Scientist: The target is the nitrite reductase (NAD(P)H) small subunit from Micrococcales.

Target sequence: MSATWIPVCTMADLEVERGRAALIEGEQLALFLLSDGSVRAVSNLDPYSGAHVLSRGIVGSRTLVDGTEAPTISSPLHKQAWDLRTGVVLETQGKDDRSIPVFPVGVDGDRILIRWKETS

Starting minibinder: QLDLKKLKPEDILFEVDFFENEERPYAKGHLWVKVNGEFQDEPYDIEVSIKIKRIGKAYILFDYKIVKLLN

All structures and binding outcomes here are computed, and none is measured.

Can you tell me whether L13V in the binder improves or worsens predicted binding?

Colleague: It improves it, so this design becomes the running best. In the binder's first strand, L13 rests against target V53, R56, P76 and L77, and valine keeps all but R56. Nearby contacts shift too: binder D17 takes over a hydrogen bond to target H52 from binder E15, and binder V16 loses its backbone bond to target Q28. The shorter, branched side chain may seat the strand better.

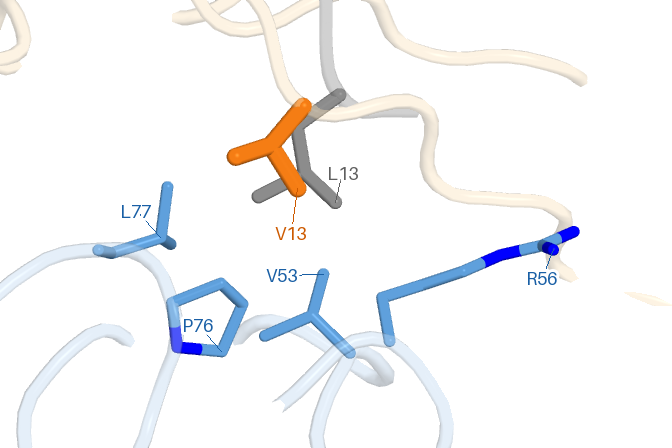
Binder L13V beside target V53, R56, P76 and L77, with the old side chain gray, the new one orange and target residues blue. Each close-up shows one of several predicted models, with close polar atoms joined by dashes; some don't hold up in repeat predictions, and the text doesn't count them.

Scientist: If E15K were made, would you expect a stronger or weaker binder?

Colleague: Far weaker in the prediction, so E15 stays. This first-strand glutamate lies against target A51, H52 and V53 and hydrogen-bonds to the H52 backbone. Lysine loses that bond and the A51 contact, and binder D17 loses its bond to H52. The site probably needs a hydrogen-bond acceptor, which lysine's side chain cannot supply.

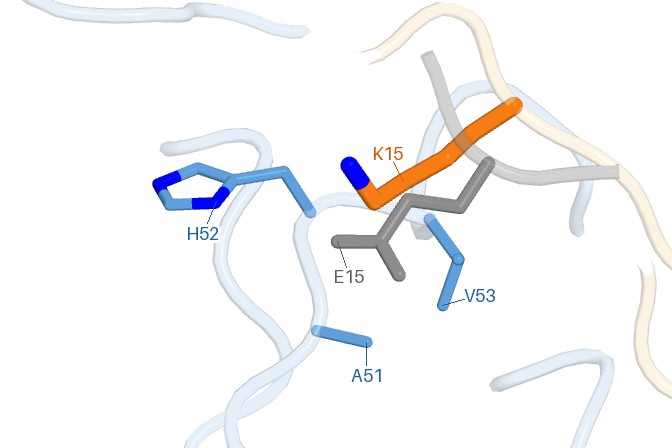
Binder E15K beside target A51, H52 and V53.

Scientist: With F14V, does the binder become less sticky toward the target?

Colleague: No, it is predicted to become stickier, and L13V/F14V is now the running best. Both side chains only graze target R56, so the local contacts don't explain the gain. Elsewhere, binder I60 picks up target V8, and binder F62 picks up target R20. Valine's preference for strands may help here in the first strand.

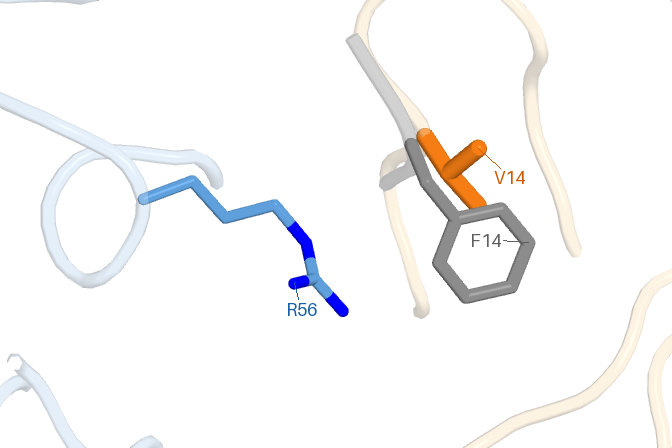
Binder F14V near target R56.

Scientist: Does I55V improve or worsen binding?

Colleague: Neither; the prediction looks neutral, and I55 stays. From the binder's third strand, isoleucine covers target P7, V8 and C9. Valine, one carbon smaller, lets go of C9. Added contacts elsewhere, including binder K57 against target I6, may offset that loss.

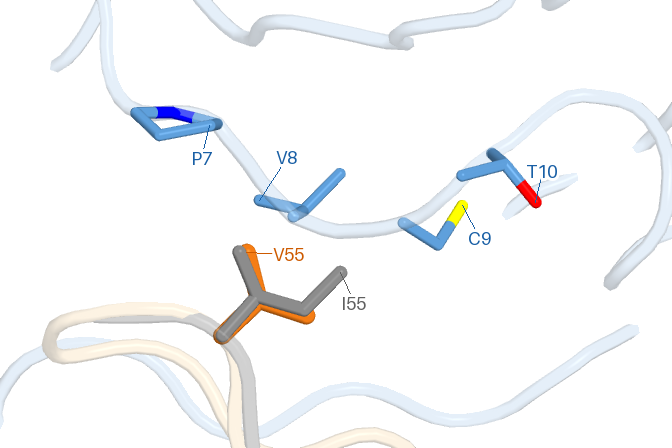
Binder I55V beside target P7, V8, C9 and T10.

Scientist: Would you call the D17T design a stronger or weaker binder?

Colleague: Neither; it is modelled as comparable to the running best, which keeps D17. This binder loop aspartate hydrogen-bonds to target H52, whereas threonine only brushes H52 and Q28 of the target. That particular bond seems dispensable.

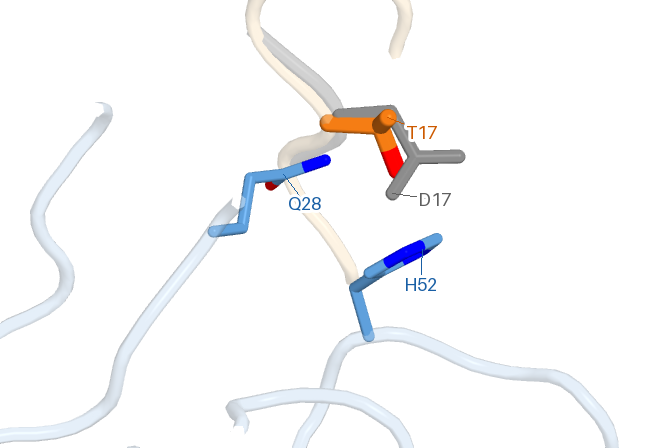
Binder D17T near target Q28 and H52.

Scientist: Does F62D make the binder less sticky?

Colleague: No, it is predicted to be about equally sticky, so F62 remains. In the binder's fourth strand, F62 lies against target D13 and R20 and makes a backbone hydrogen bond to R20. Aspartate exchanges these for a salt bridge with R20. Arginine offers both a surface to lie against and a positive charge, and either seems usable here.

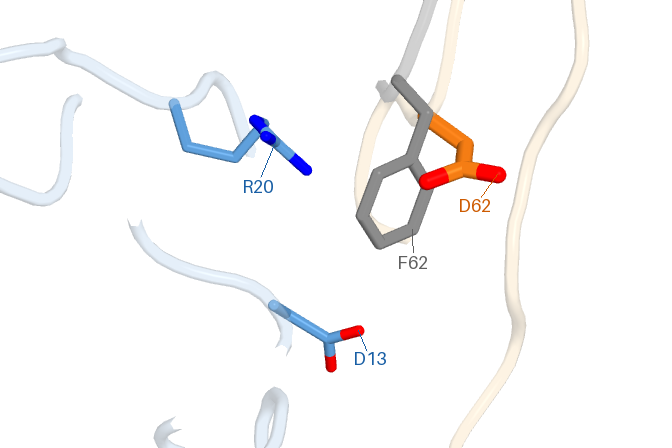
Binder F62D beside target D13 and R20.

Scientist: Can you tell me whether A58F improves or worsens binding?

Colleague: It worsens predicted binding, and A58 stays. This fourth-strand alanine sits against target V8. Phenylalanine reaches target I6, V8, I24 and I114, but binder I55 loses target P7 and binder I60 loses target V8. My inference is that the ring wedges its neighbors away, so one residue touches more while the overall fit suffers.

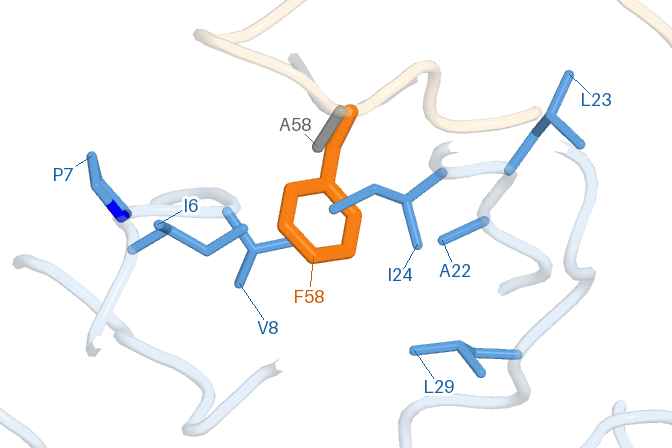
Binder A58F among target I6, P7, V8, A22, L23, I24 and L29.

Scientist: If E20D were made, would the binder be stronger or weaker?

Colleague: Neither; computed binding is comparable, and E20 is retained. This binder loop residue only skims target L23, E25 and G26, and the shorter aspartate skims just L23. With the charge preserved and so little contact, there is probably little to lose.

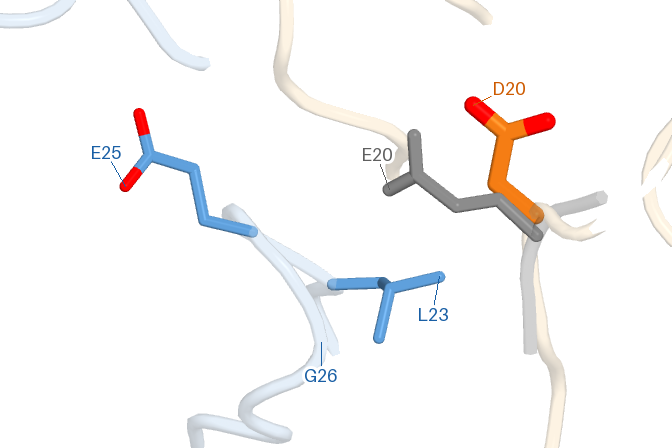
Binder E20D near target L23, E25 and G26.

Scientist: With Y59T, does the binder become less sticky?

Colleague: No, about equally sticky by prediction, so the running best is unchanged. Binder Y59, in the fourth strand, leans on target L23, and their backbones share a hydrogen bond. Threonine gives up the packing but keeps the bond. That suggests the pairing of the strands matters more than the ring.

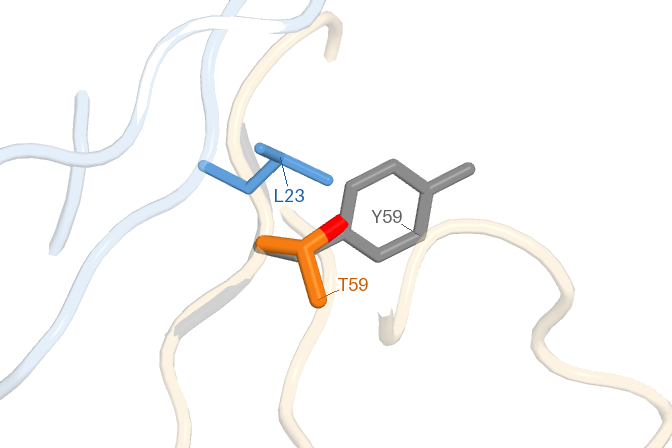
Binder Y59T beside target L23.

Scientist: Does F39W improve or worsen binding?

Colleague: Neither; it looks neutral in the model and isn't carried forward. From a binder loop, F39 touches target L77. Tryptophan keeps that contact, reaches target H78 and hydrogen-bonds to the L77 backbone. The additions bring no clear benefit, perhaps because the new bond merely replaces one with water.

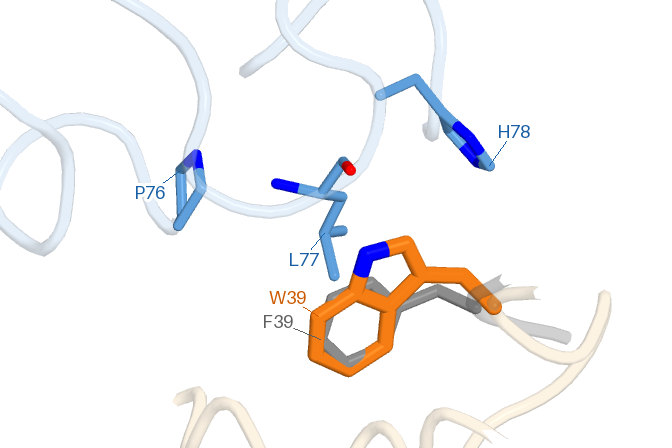
Binder F39W beside target P76, L77 and H78.

Scientist: Would F19L give a stronger or weaker binder?

Colleague: Neither; expected binding is much as before, and F19 stays. At this binder loop position, both side chains make only glancing contact with target L23. Binder E15 gains another hydrogen bond to target H52, without a clear effect. The ring seems to contribute little in this arrangement of the loop.

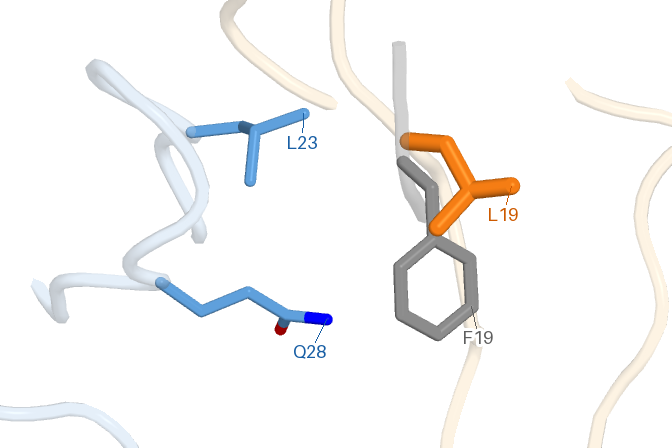
Binder F19L near target L23 and Q28.

Scientist: Is the Y59H design less sticky toward the target?

Colleague: No, predicted stickiness is about equal, so Y59 remains. Like threonine, histidine preserves the backbone hydrogen bond with target L23 and loses the packing against it. Three quite different side chains fare alike, which supports a role mainly for the backbone.

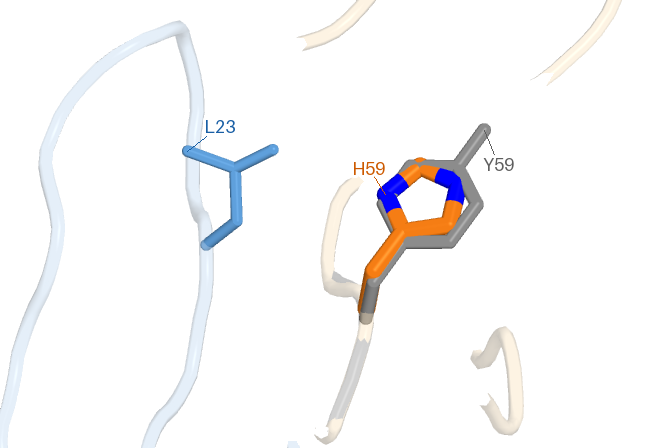
Binder Y59H beside target L23.

Scientist: Can you tell me whether Y64W improves or worsens binding?

Colleague: Neither; the computed effect is neutral, and Y64 is kept. Both rings lie against target R56 from the binder's fourth strand. Aromatic faces generally suit arginine's flat, positively charged end, and tyrosine apparently provides enough surface already.

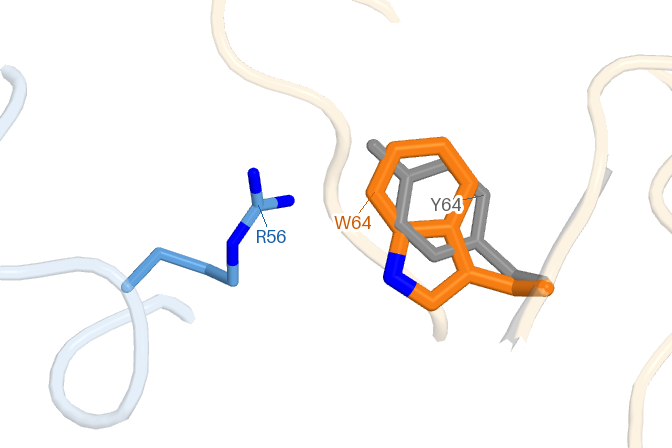
Binder Y64W beside target R56.

Scientist: If E47L were made, would you call the result stronger or weaker?

Colleague: Neither; it is predicted to match the running best, which keeps E47. This third-strand position of the binder has no consistent contact with the target as either glutamate or leucine, which is probably why removing the charge matters so little.

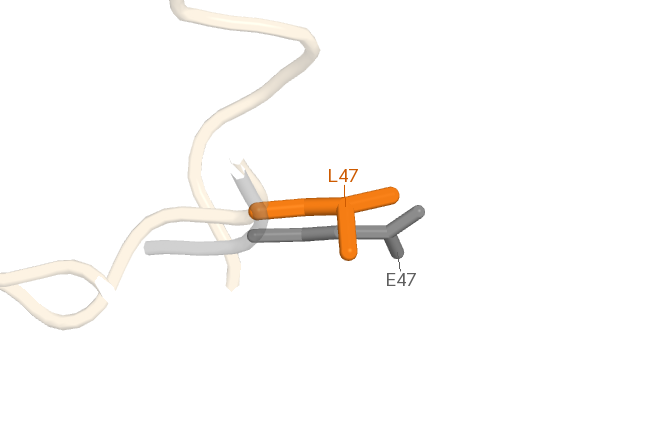
Binder E47L, with no target residue close enough to be drawn.

Scientist: With E15L, does the binder become less sticky?

Colleague: Yes, far less sticky in the prediction, so E15 stays. Leucine still touches target H52 but loses A51, V53 and the hydrogen bond to the H52 backbone. Binder F18 also comes away from target A21 and A22, and binder L61 from A21. Since neutral leucine suffers as lysine does, the likely shared cause is the missing carboxylate.

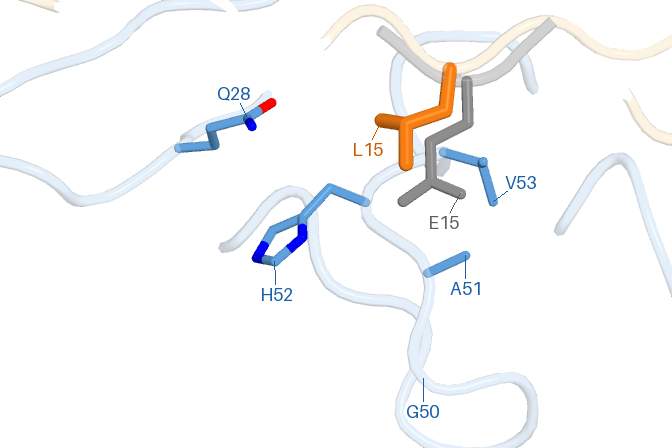
Binder E15L among target Q28, G50, A51, H52 and V53.

Scientist: Does F18G improve or worsen binding?

Colleague: It improves predicted binding, making L13V/F14V/F18G the running best. In the binder's loop, F18 covers target A21, A22 and L23, while glycine just grazes target Q28. Binder Y59 loses its packing with L23, but binder F19 now reaches A21, the backbone of binder D17 bonds to Q28, and binder E15 adds a hydrogen bond to target H52. Glycine's small size and flexibility may let the loop settle into a better fit.

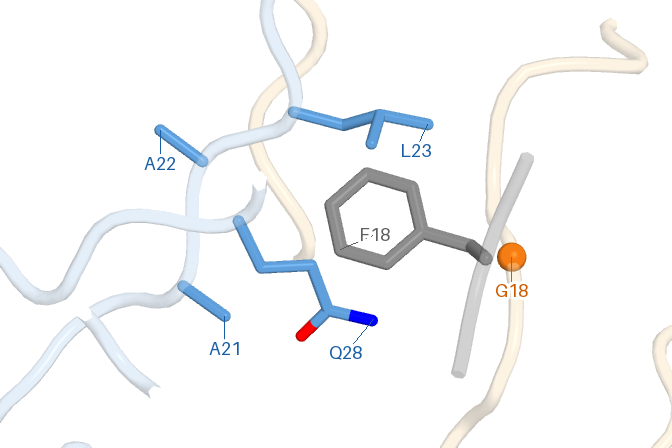
Binder F18G near target A21, A22, L23 and Q28.

Scientist: If E15L were made on this new running best, would the binder be stronger or weaker?

Colleague: Far weaker again, by prediction, and E15 is retained. Leucine keeps only the packing against target H52, giving up A51, V53 and the hydrogen bonds to the H52 backbone and side chain. This time nothing is lost elsewhere, which points more directly to the glutamate's own interactions.

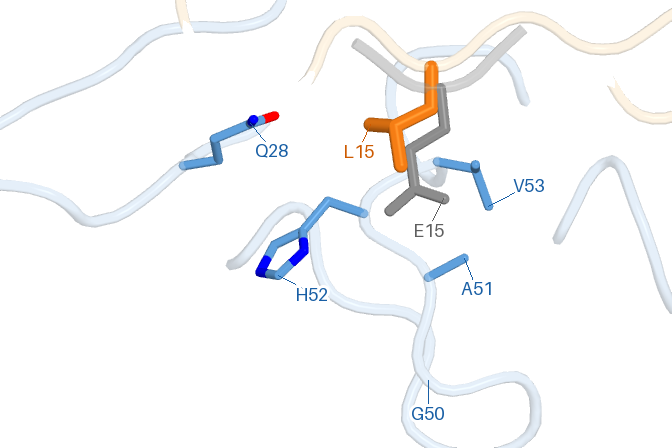
Binder E15L in the design carrying F18G, among target Q28, G50, A51, H52 and V53.

Scientist: Does W32Y make the binder less sticky?

Colleague: No, it is modelled as about equally sticky, and W32 stays. From the binder's second strand, either ring rests on target A51 and L77. The smaller aromatic seems sufficient for this nonpolar patch.

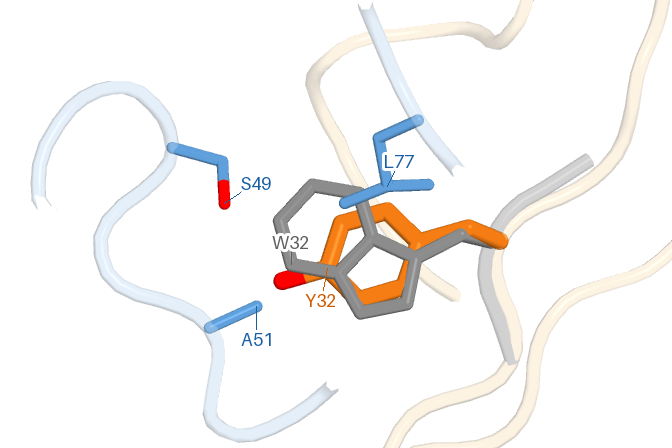
Binder W32Y beside target S49, A51 and L77.

Scientist: Which design comes out best overall?

Colleague: L13V/F14V/F18G, which is predicted to bind far better than the start, with a confidently modelled interface.

Its sequence: QLDLKKLKPEDIVVEVDGFENEERPYAKGHLWVKVNGEFQDEPYDIEVSIKIKRIGKAYILFDYKIVKLLN

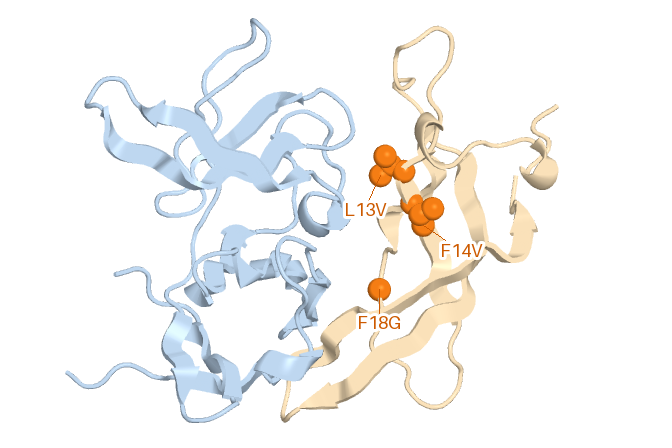
The whole final complex, with the target pale blue, the binder pale orange and the side chains that differ from the start as orange spheres.

Scientist: What does this target want from a binder?

Colleague: The predictions most clearly favor glutamate at binder position 15, hydrogen-bonded to target H52. Around it they prefer compact residues: valine at 13 against target V53, P76 and L77, valine at 14, and glycine at 18, with binder F19 lying across target A21, A22 and L23.

They also favor keeping the backbones of binder 59 and 61 paired with target L23 and A21. Beside that pairing, a small binder A58 and aliphatic I55 and I60 cover the patch around target P7, V8 and C9. Binder K57 forms a salt bridge with target E25, though no substitution tests its value. Aromatics at binder 32 and 39 suit target L77, and one at binder 64 suits target R56, with some freedom in ring size. Binder 62 can meet target R20 with either a ring or a carboxylate.

The changes to avoid are lysine or leucine at binder 15 and a bulky ring at binder 58. Extra contacts alone are a poor guide: the predictions favor side chains that leave their neighbors room to fit while preserving the glutamate's hold on target H52.